Designing a minibinder against a Flavobacteriales TonB-dependent receptor

The target is a TonB-dependent receptor from Flavobacteriales, possibly a single domain of it: MNKELDLFDILQNTTIGVIAIQSFILGYNAVTKDSKSKTISPHINHLFYVLPIVFENSSVETFISSRELYTAISKDKTLTLGLQELANKMSTQTFDSLNLGFNKGIFTLDKKSMRIGITEKYQNKSILNKMKIPDQYFGDIRKASFRLGNIFGRKDEKMLQLTLNIRF

The starting design is an 80-residue minibinder: MTMEEVLERALTAFLNGDKKTTREYVEQLKEFVRNGEEPTKEGTERATDKAVKKAEKAGMDKKTAKRKAYMLLAMLALLL

The two are predicted to dock like this:
């Protein structure tokens, strides 16, 4: 039981979570846009796998393409064997990040489809721009999250579930 | 005090581990934002450089000081 979590420690983790989830959704939307139909944002169930993958595997942050990332996570038995359980354990962090992003006007919810999008203000703008943070800070987590979004947006859900050993 | 000066003090307190003082200066930053002010790139860079230099004099590694400073700035991007 976490009875002594400090407010700044919680906000620090939640801040990183918002950064990662924003980048994931933008990456997801970028590849669903290629069909010339309206962008289809990820279902909220997809978002519970962002933090477990990006926070737990520091090597994920060094990949230069979505194909390299997909190959690496697909072959990583340590990751895939425990991913569902870790996503469940981290669900509070994901909810906290989503709630903060909703409250700050970053994320949108379509209650009919349960899909999570990005507000117009943040489509082309990182939250890091408000404080003029240099790109090299948080760049690895943003890149990894964006590429993970590309993967989830391109792949069939059944293939993702089999490959990553998860259940949406 | 200017917004830049308050930001430097918030960063300095944060790098010192003084969470109470950090929160107090963050509340002052919120007041500047409520009054229509925004941080500038140059002002933020100056405030960060000053806070990092103070942390270095106190024995903190520069890379560590910068990482912590930019963590507070990221938190402020969501708080302000």
């Amino acid at each position: 039981m976490n009875k002594e979590l400090d407010l700044f420690d919680i906000l620090q983790n939640t801040t990183i979570g918002v950064i990662a989830i924003q980048s994931f959704i933008l990456g997801y939307n970028a590849v669903t846009k290629d069909s010339k139909s309206k962008t289809i944002s990820p279902h909220i169930n997809h978002l519970f796998y962002v933090l477990p993958i990006v926070f737990e595997n520091s090597s994920v942050e060094t990949f230069i393409s979505s194909r390299e990332l997909y190959t690496a996570i697909s072959k990583d038995k340590t990751l895939t064997l425990g991913l569902q359980e870790l996503a469940n354990k981290m669900s509070t962090q994901t909810f906290d990040s989503l709630n903060l992003g909703f409250n700050k006007g970053i994320f949108t919810l379509d209650k009919k489809s349960m899909r999570i999008g990005i507000t117009e203000k943040y489509q082309n703008k990182s939250i890091l721009n408000k404080m003029k943070i240099p790109d090299q800070y948080f760049g690895d987590i943003r890149k990894a999250s964006f590429r993970l979004g590309n993967i989830f947006g391109r792949k069939d859900e059944k293939m993702l579930q089999l490959t990553l050993n998860i259940r949406f | 005090m200017t917004m830049e000066e308050v930001l430097e003090r918030a960063l300095t307190a944060f790098l010192n581990g003084d969470k109470k003082t950090t929160r107090e200066y963050v509340e002052q930053l919120k007041e500047f934002v409520r009054n229509g002010e925004e941080p500038t790139k140059e002002g933020t860079e100056r405030a960060t450089d000053k806070a990092v230099k103070k942390a270095e004099k106190a024995g903190m590694d520069k890379k560590t000081a910068k990482r912590k400073a930019y963590m507070l700035l990221a938190m402020l991007a969501l708080l302000l």

Helix 4 of the binder supplies most of the starting interface. Its Met71, Met75 and Leu78 lie along a target helix bearing Phe8, Leu11, Gln12 and Thr15, while its Tyr70 and Leu73 meet the target stretch from Met131 to Tyr137. Binder helix 2 sits by the target's Asp6 and Phe8, and helix 3 by the target's Lys132.

Nothing here has been measured: all structures and effects on binding are a model's predictions. Each mutant is made from the running best, initially the starting design, and compared with it. Every change is in the binder.

1. What does T44I, in helix 3, do to binding? Result: The mutant is predicted to bind more tightly and becomes the running best. Binder Thr44 only grazes the target's Met131, whereas Ile44 rests against it, and binder Met71 also gains contact with target Thr15. A larger, wholly nonpolar side chain probably covers the methionine better.

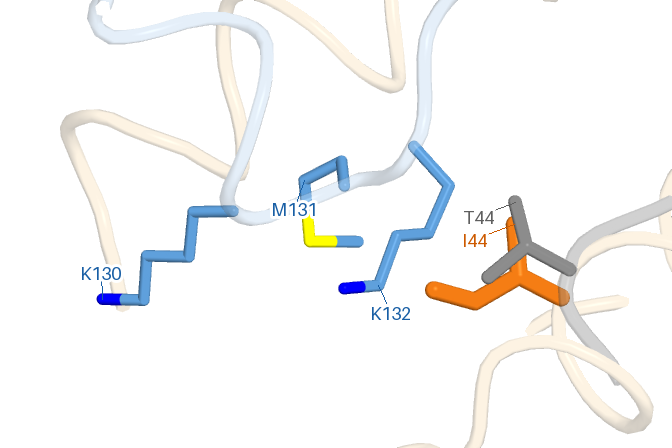
T44I is shown beside target Lys130, Met131 and Lys132, with the old side chain gray, the new one orange and target residues blue. Here and below, any dashes link polar atoms that lie close in one sampled model; the text counts only contacts that most of the models share.

2. How does A77W, in helix 4, fare? Result: It is predicted to bind more weakly, so Ala77 stays. The alanine skims target Ile127, Lys130 and Met131. Tryptophan presses on these, reaches target Tyr122 and makes a backbone hydrogen bond with target Lys104. However, binder Pro39, Ile44 and Leu73 all lose their hold on Met131, suggesting that the bulky ring makes its contacts at its neighbours' expense.

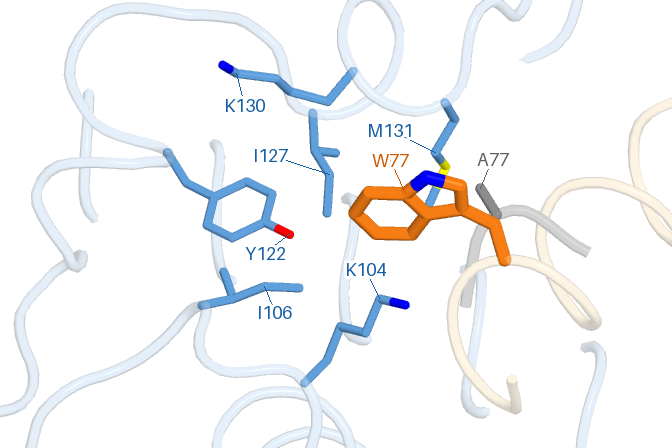
A77W is shown among target Lys104, Tyr122, Ile127, Lys130 and Met131.

3. What follows from F14T in helix 1 with A74M and A77L in helix 4? Result: This mutant is predicted to bind far more weakly and is dropped. Beforehand, binder Phe14 lies on target Phe8, Ala74 on target Phe138, and Ala77 near target Met131. The mutant cannot be placed reliably, so its contacts are unknown. Losing an aromatic ring or crowding the alanine sites could each be responsible.

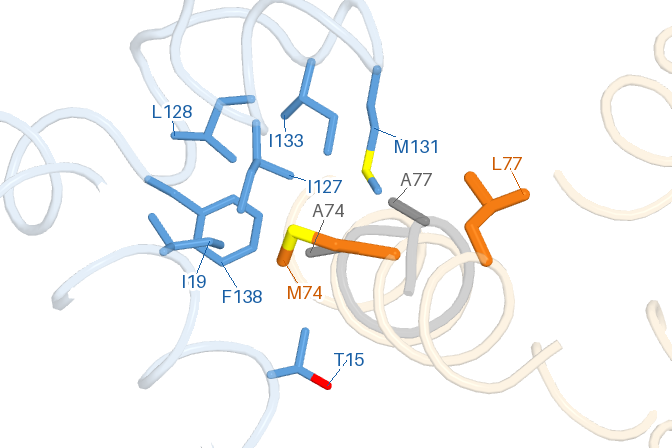
A74M and A77L appear with target Thr15, Ile127, Met131, Ile133 and Phe138.

4. What happens when F14W in helix 1 accompanies K19Y in helix 2? Result: The pair gives a mutant predicted to bind more tightly, and both changes carry forward. Binder Trp14 keeps the contact with target Phe8. Binder Lys19, which in the running best forms a salt bridge with target Asp9, gives way to a tyrosine lying against target Glu4, Leu5 and Phe8. Binder Arg23 gains a salt bridge with Glu4 and contact with Phe8. Fuller enclosure of Phe8 may outweigh the lost charge pair, though neither change is tested alone.

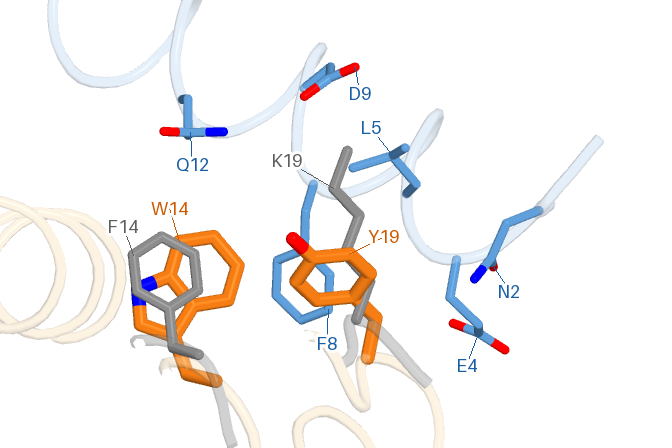
K19Y and F14W are drawn near target Glu4, Leu5, Phe8, Asp9 and Gln12.

5. How do W14F, I44T and M75Q, in helices 1, 3 and 4, act together? Result: The design is predicted to bind far more weakly, and the running best stands. Binder Phe14 still meets target Phe8, but Thr44 scarcely reaches target Met131. Binder Met75 spans target Phe8, Leu11, Gln12 and Thr15, while Gln75 keeps only Leu11 and Thr15. Binder Tyr19 also loses target Glu4 and Leu5, and Arg23 its salt bridge. A polar amide probably suits this largely nonpolar patch poorly, but the reversions may share the blame.

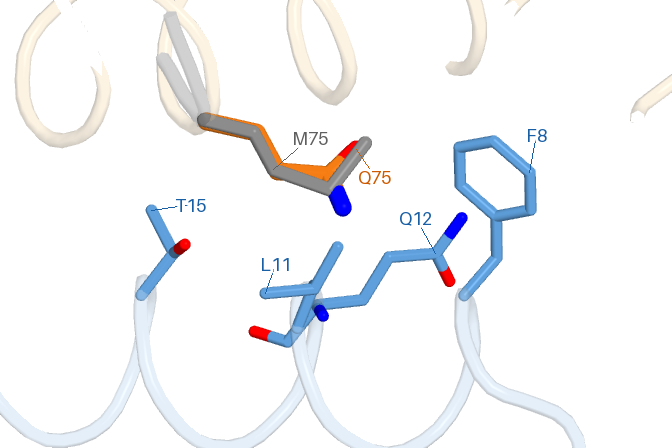
M75Q is shown against target Phe8, Leu11, Gln12 and Thr15.

6. What is the effect of Y70W, in helix 4? Result: With tryptophan here, the binder is predicted to bind more weakly, so Tyr70 remains. Either ring contacts target Ile133, Pro134 and Tyr137, and the differences lie elsewhere. Binder Arg67 replaces Lys66 against Tyr137, and binder Lys20 gains contact with target Glu4, while the binder loses the Arg23 salt bridge and Pro39's contact with target Met131. The larger ring may shift how the whole binder sits.

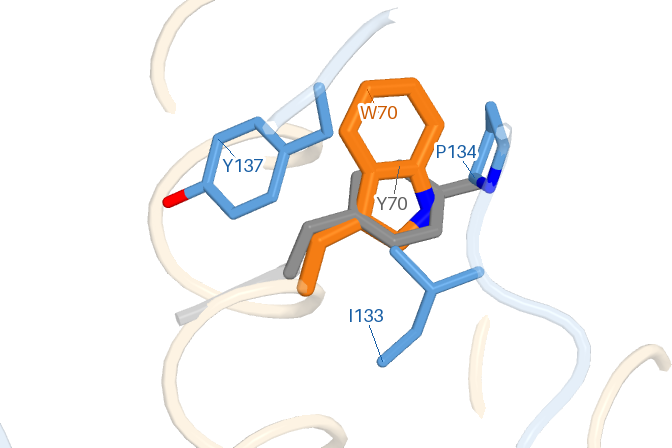
Y70W appears beside target Ile133, Pro134 and Tyr137.

7. Where does L78V, near the end of helix 4, lead? Result: The mutant is predicted to bind more weakly and is set aside. Binder Leu78 sits in a pocket of target Thr15, Val18, Leu100 and Ile127. Valine keeps the backbone hydrogen bond to target Lys104 but no longer reaches Val18. It probably underfills the pocket, a loss that a new backbone hydrogen bond from binder Leu79 to Lys104 does not appear to offset.

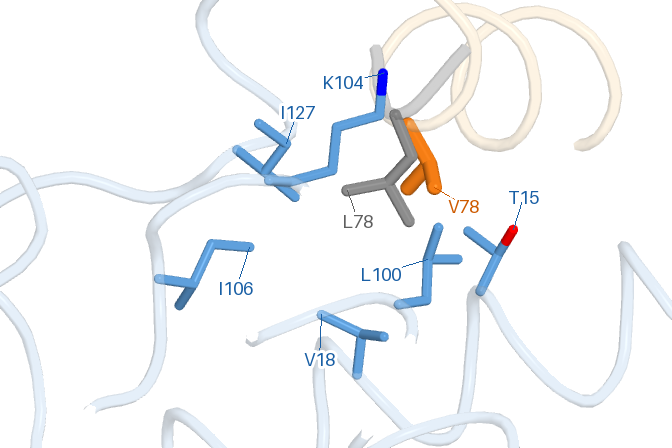
L78V is drawn among target Thr15, Val18, Leu100, Lys104 and Ile127.

8. What comes of K20S and R23Q in helix 2 with I44V in helix 3? Result: This combination is predicted to bind more weakly, and none of it is kept. Binder position 20 only brushes target Glu4, as lysine or serine. Binder Gln23 lacks arginine's salt bridge to Glu4 and hardly meets target Phe8, while Val44 falls short of firm contact with target Met131. The lost charge at 23 and lost reach at 44 are both plausible causes.

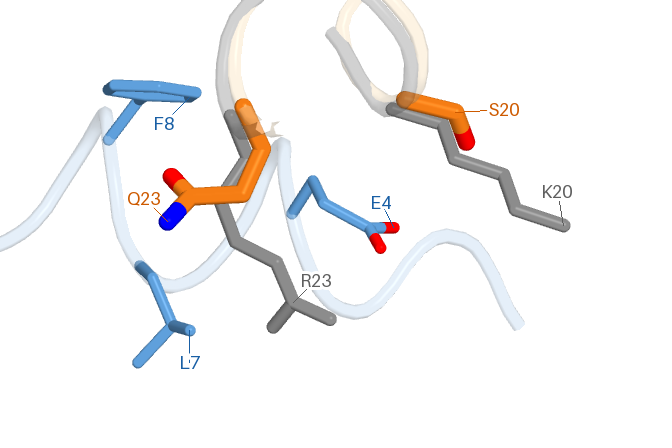
R23Q and K20S are shown with target Glu4, Leu7 and Phe8.

9. How does the binder respond to K41Q in helix 3 and L73F in helix 4? Result: It is predicted to bind more weakly, leaving the running best in place. Binder position 41 still contacts target Lys132, and position 73 still contacts target Met131 and Ile133. The only loss is a backbone hydrogen bond between binder Leu80 and target Lys130, so the contacts explain little.

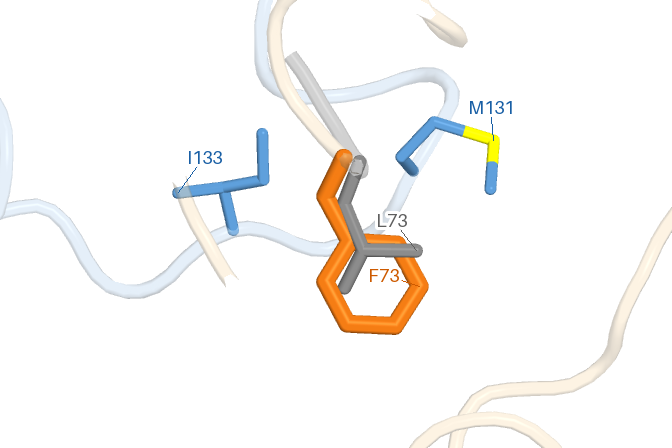
L73F appears next to target Met131 and Ile133.

10. What do Y70F and L73Y in helix 4 do alongside L80D at the C-terminus? Result: The mutant is predicted to bind far more weakly and is discarded. In the running best, Tyr70 and Leu73 both lean on target Ile133, and Leu80 has its backbone hydrogen bond to target Lys130. No dependable arrangement emerges for the mutant. A hydroxyl at 73 might sit badly against nonpolar side chains, but its effect cannot be separated from the others.

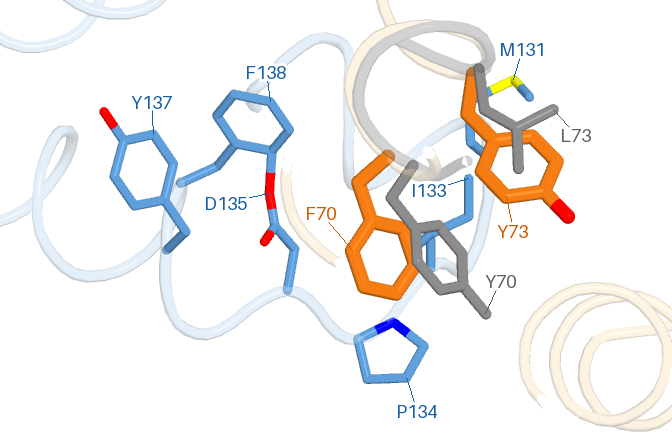
Y70F and L73Y are drawn with target Met131, Ile133, Pro134, Tyr137 and Phe138.

11. What happens with Y19F and V26I in helix 2 plus Y70H in helix 4? Result: Predicted to bind more tightly, this mutant becomes the running best. Binder Phe19 holds target Glu4, Leu5 and Phe8 without the hydroxyl. Binder Ile26 reaches Phe8, where valine has no steady contact. Binder His70 keeps target Ile133 and Tyr137 but lets go of Pro134. Binder Ile44 also gains target Lys132, and Ala77 settles on target Met131. More nonpolar cover for Phe8 is a reasonable explanation, although no single change can be credited.

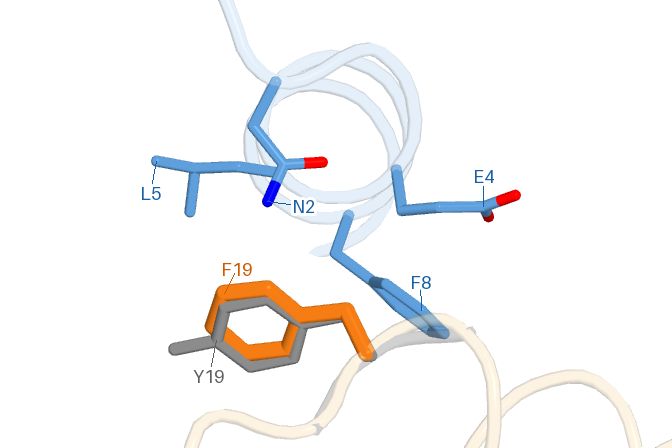
Y19F is shown near target Asn2, Glu4, Leu5 and Phe8.

12. How do F19M in helix 2 and L78M in helix 4 compare with the running best? Result: The mutant is predicted to bind about as tightly and is not adopted. Binder Met19 keeps target Glu4 and Phe8 but loses Leu5, while Met78 reproduces leucine's contacts, including target Val18. Binder Met75 slips off target Thr15, and Ala77 off target Met131. Flexible, nonpolar methionine seems an adequate substitute, though opposing effects could be cancelling.

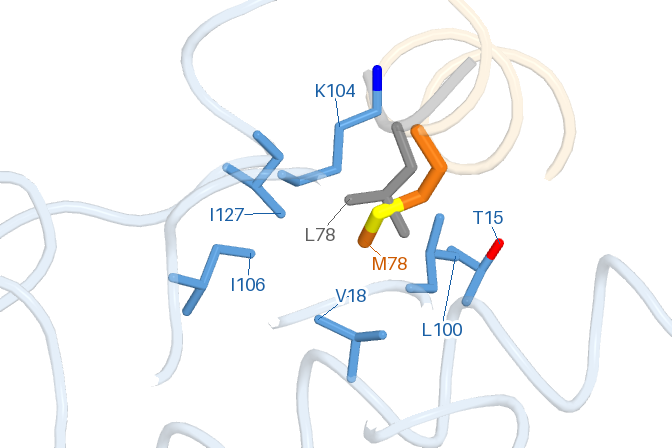
L78M appears among target Thr15, Val18, Leu100, Lys104 and Ile127.

13. What is the outcome of W14L in helix 1 with L73I in helix 4? Result: The design is predicted to bind far more weakly, so neither change is retained. Binder Trp14 lies against target Phe8 and Gln12 in the running best, and Leu73 against target Met131 and Ile133. The mutant's position is too uncertain to read contacts from. Both replacements are nonpolar, so shape may matter, whether the broad ring at 14 or the branching at 73.

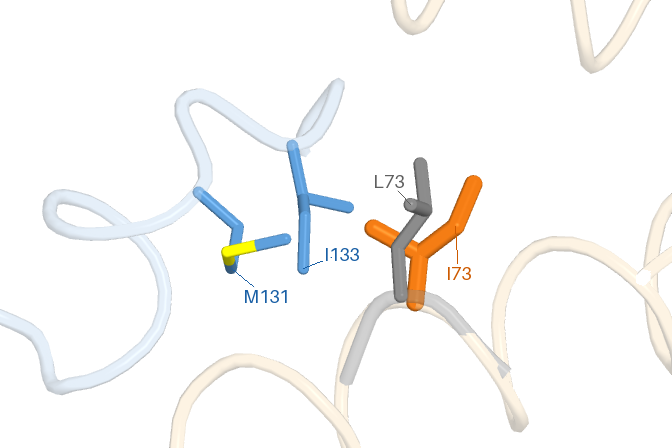
L73I is drawn beside target Met131 and Ile133.

14. What does L78W do in helix 4? Result: This mutant is predicted to bind more weakly, and Leu78 stays. Tryptophan touches leucine's pocket partners, adds target Leu11 and Ile106, and forms a hydrogen bond with target Thr15. Yet the backbone hydrogen bond to target Lys104 goes, and binder Arg23, Pro39 and Met75 lose contact with target Phe8, Met131 and Thr15, respectively. The ring is probably too large to let the rest of the interface sit closely.

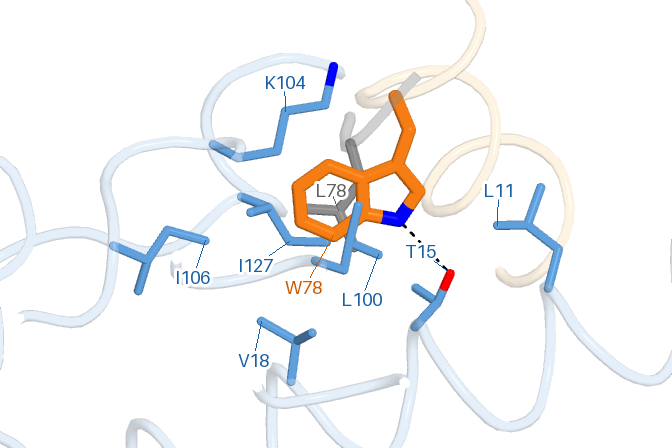
L78W is shown with target Leu11, Thr15, Val18, Leu100, Lys104, Ile106 and Ile127.

15. How does P39D, in the loop before helix 3, fare with M75R in helix 4? Result: Together they yield a mutant predicted to bind far more weakly, which is dropped. Binder Pro39 ordinarily rests on target Met131, and Met75 on the patch around target Phe8 and Leu11. The model finds no convincing placement for the mutant. Burying a charge against nonpolar surface is costly, and either change could incur that cost.

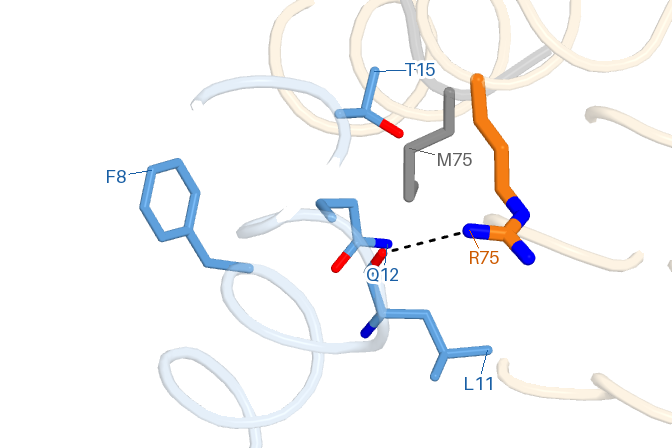
M75R appears opposite target Phe8, Leu11, Gln12 and Thr15.

16. What follows from T22Y in helix 2 with L78R in helix 4? Result: The mutant is predicted to bind far more weakly and is not kept. Before the changes, binder Thr22 touches target Phe8 and Leu78 fills the pocket by target Val18 and Leu100. Afterwards, how the chains meet is unclear. Arginine would bring a charge into a mostly nonpolar pocket, and tyrosine might crowd Phe8, but both explanations are inferences.

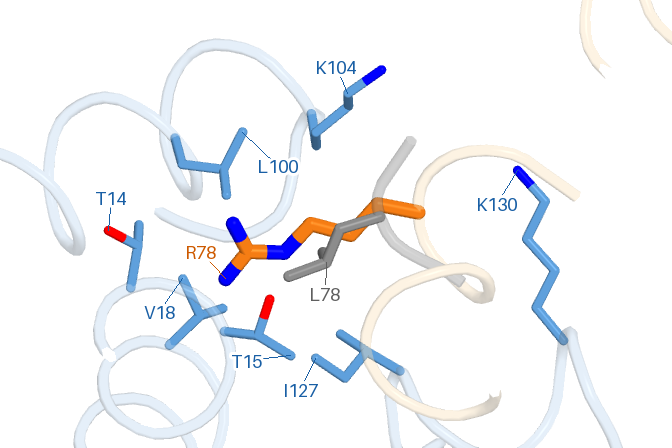
L78R is laid onto the earlier design's pose, with target Thr15, Val18, Leu100, Lys104 and Ile127.

The overall best is mutant 11, which carries F14W, K19F, V26I, T44I and Y70H and is predicted to bind far more tightly than the starting design.

Its sequence is: MTMEEVLERALTAWLNGDFKTTREYIEQLKEFVRNGEEPTKEGIERATDKAVKKAEKAGMDKKTAKRKAHMLLAMLALLL

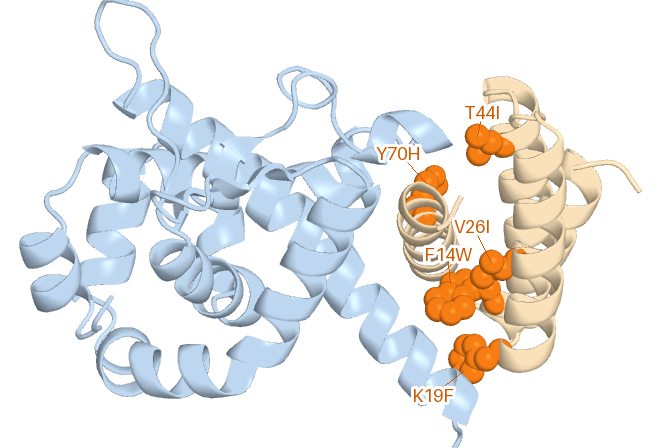
The whole final complex is shown with the target pale blue, the binder pale orange and the side chains that differ from the start as orange spheres.

What does this target want from a binder? The predictions favor close nonpolar cover of three areas. The first is target Phe8 and its helix, enclosed by aromatic side chains at binder positions 14 and 19, together with Thr22, Ile26 and Met75. Methionine may also serve at 19. Binder Met71 extends the cover along that helix, and Arg23 adds a salt bridge to target Glu4.

The second is the target stretch from Met131 to Phe138. Here the predictions favor isoleucine at binder position 44, long enough to reach Met131, alongside Pro39, Leu73 and Leu76. The best design keeps small alanines at 74 and 77 and has a modest ring, histidine, at 70.

The third is the pocket of target Thr15, Val18, Leu100 and Ile127. It is best served by a medium-sized nonpolar side chain at binder position 78, leucine or perhaps methionine, with a backbone hydrogen bond to target Lys104.

The predictions disfavor tryptophan at binder positions 70, 77 and 78, and valine at 78. They also argue against polar or charged replacements at 39, 73, 75 and 78, although that evidence comes only from combined changes. In these models, a side chain that touches more of the target can still weaken binding when the rest of the interface gives way to accommodate it.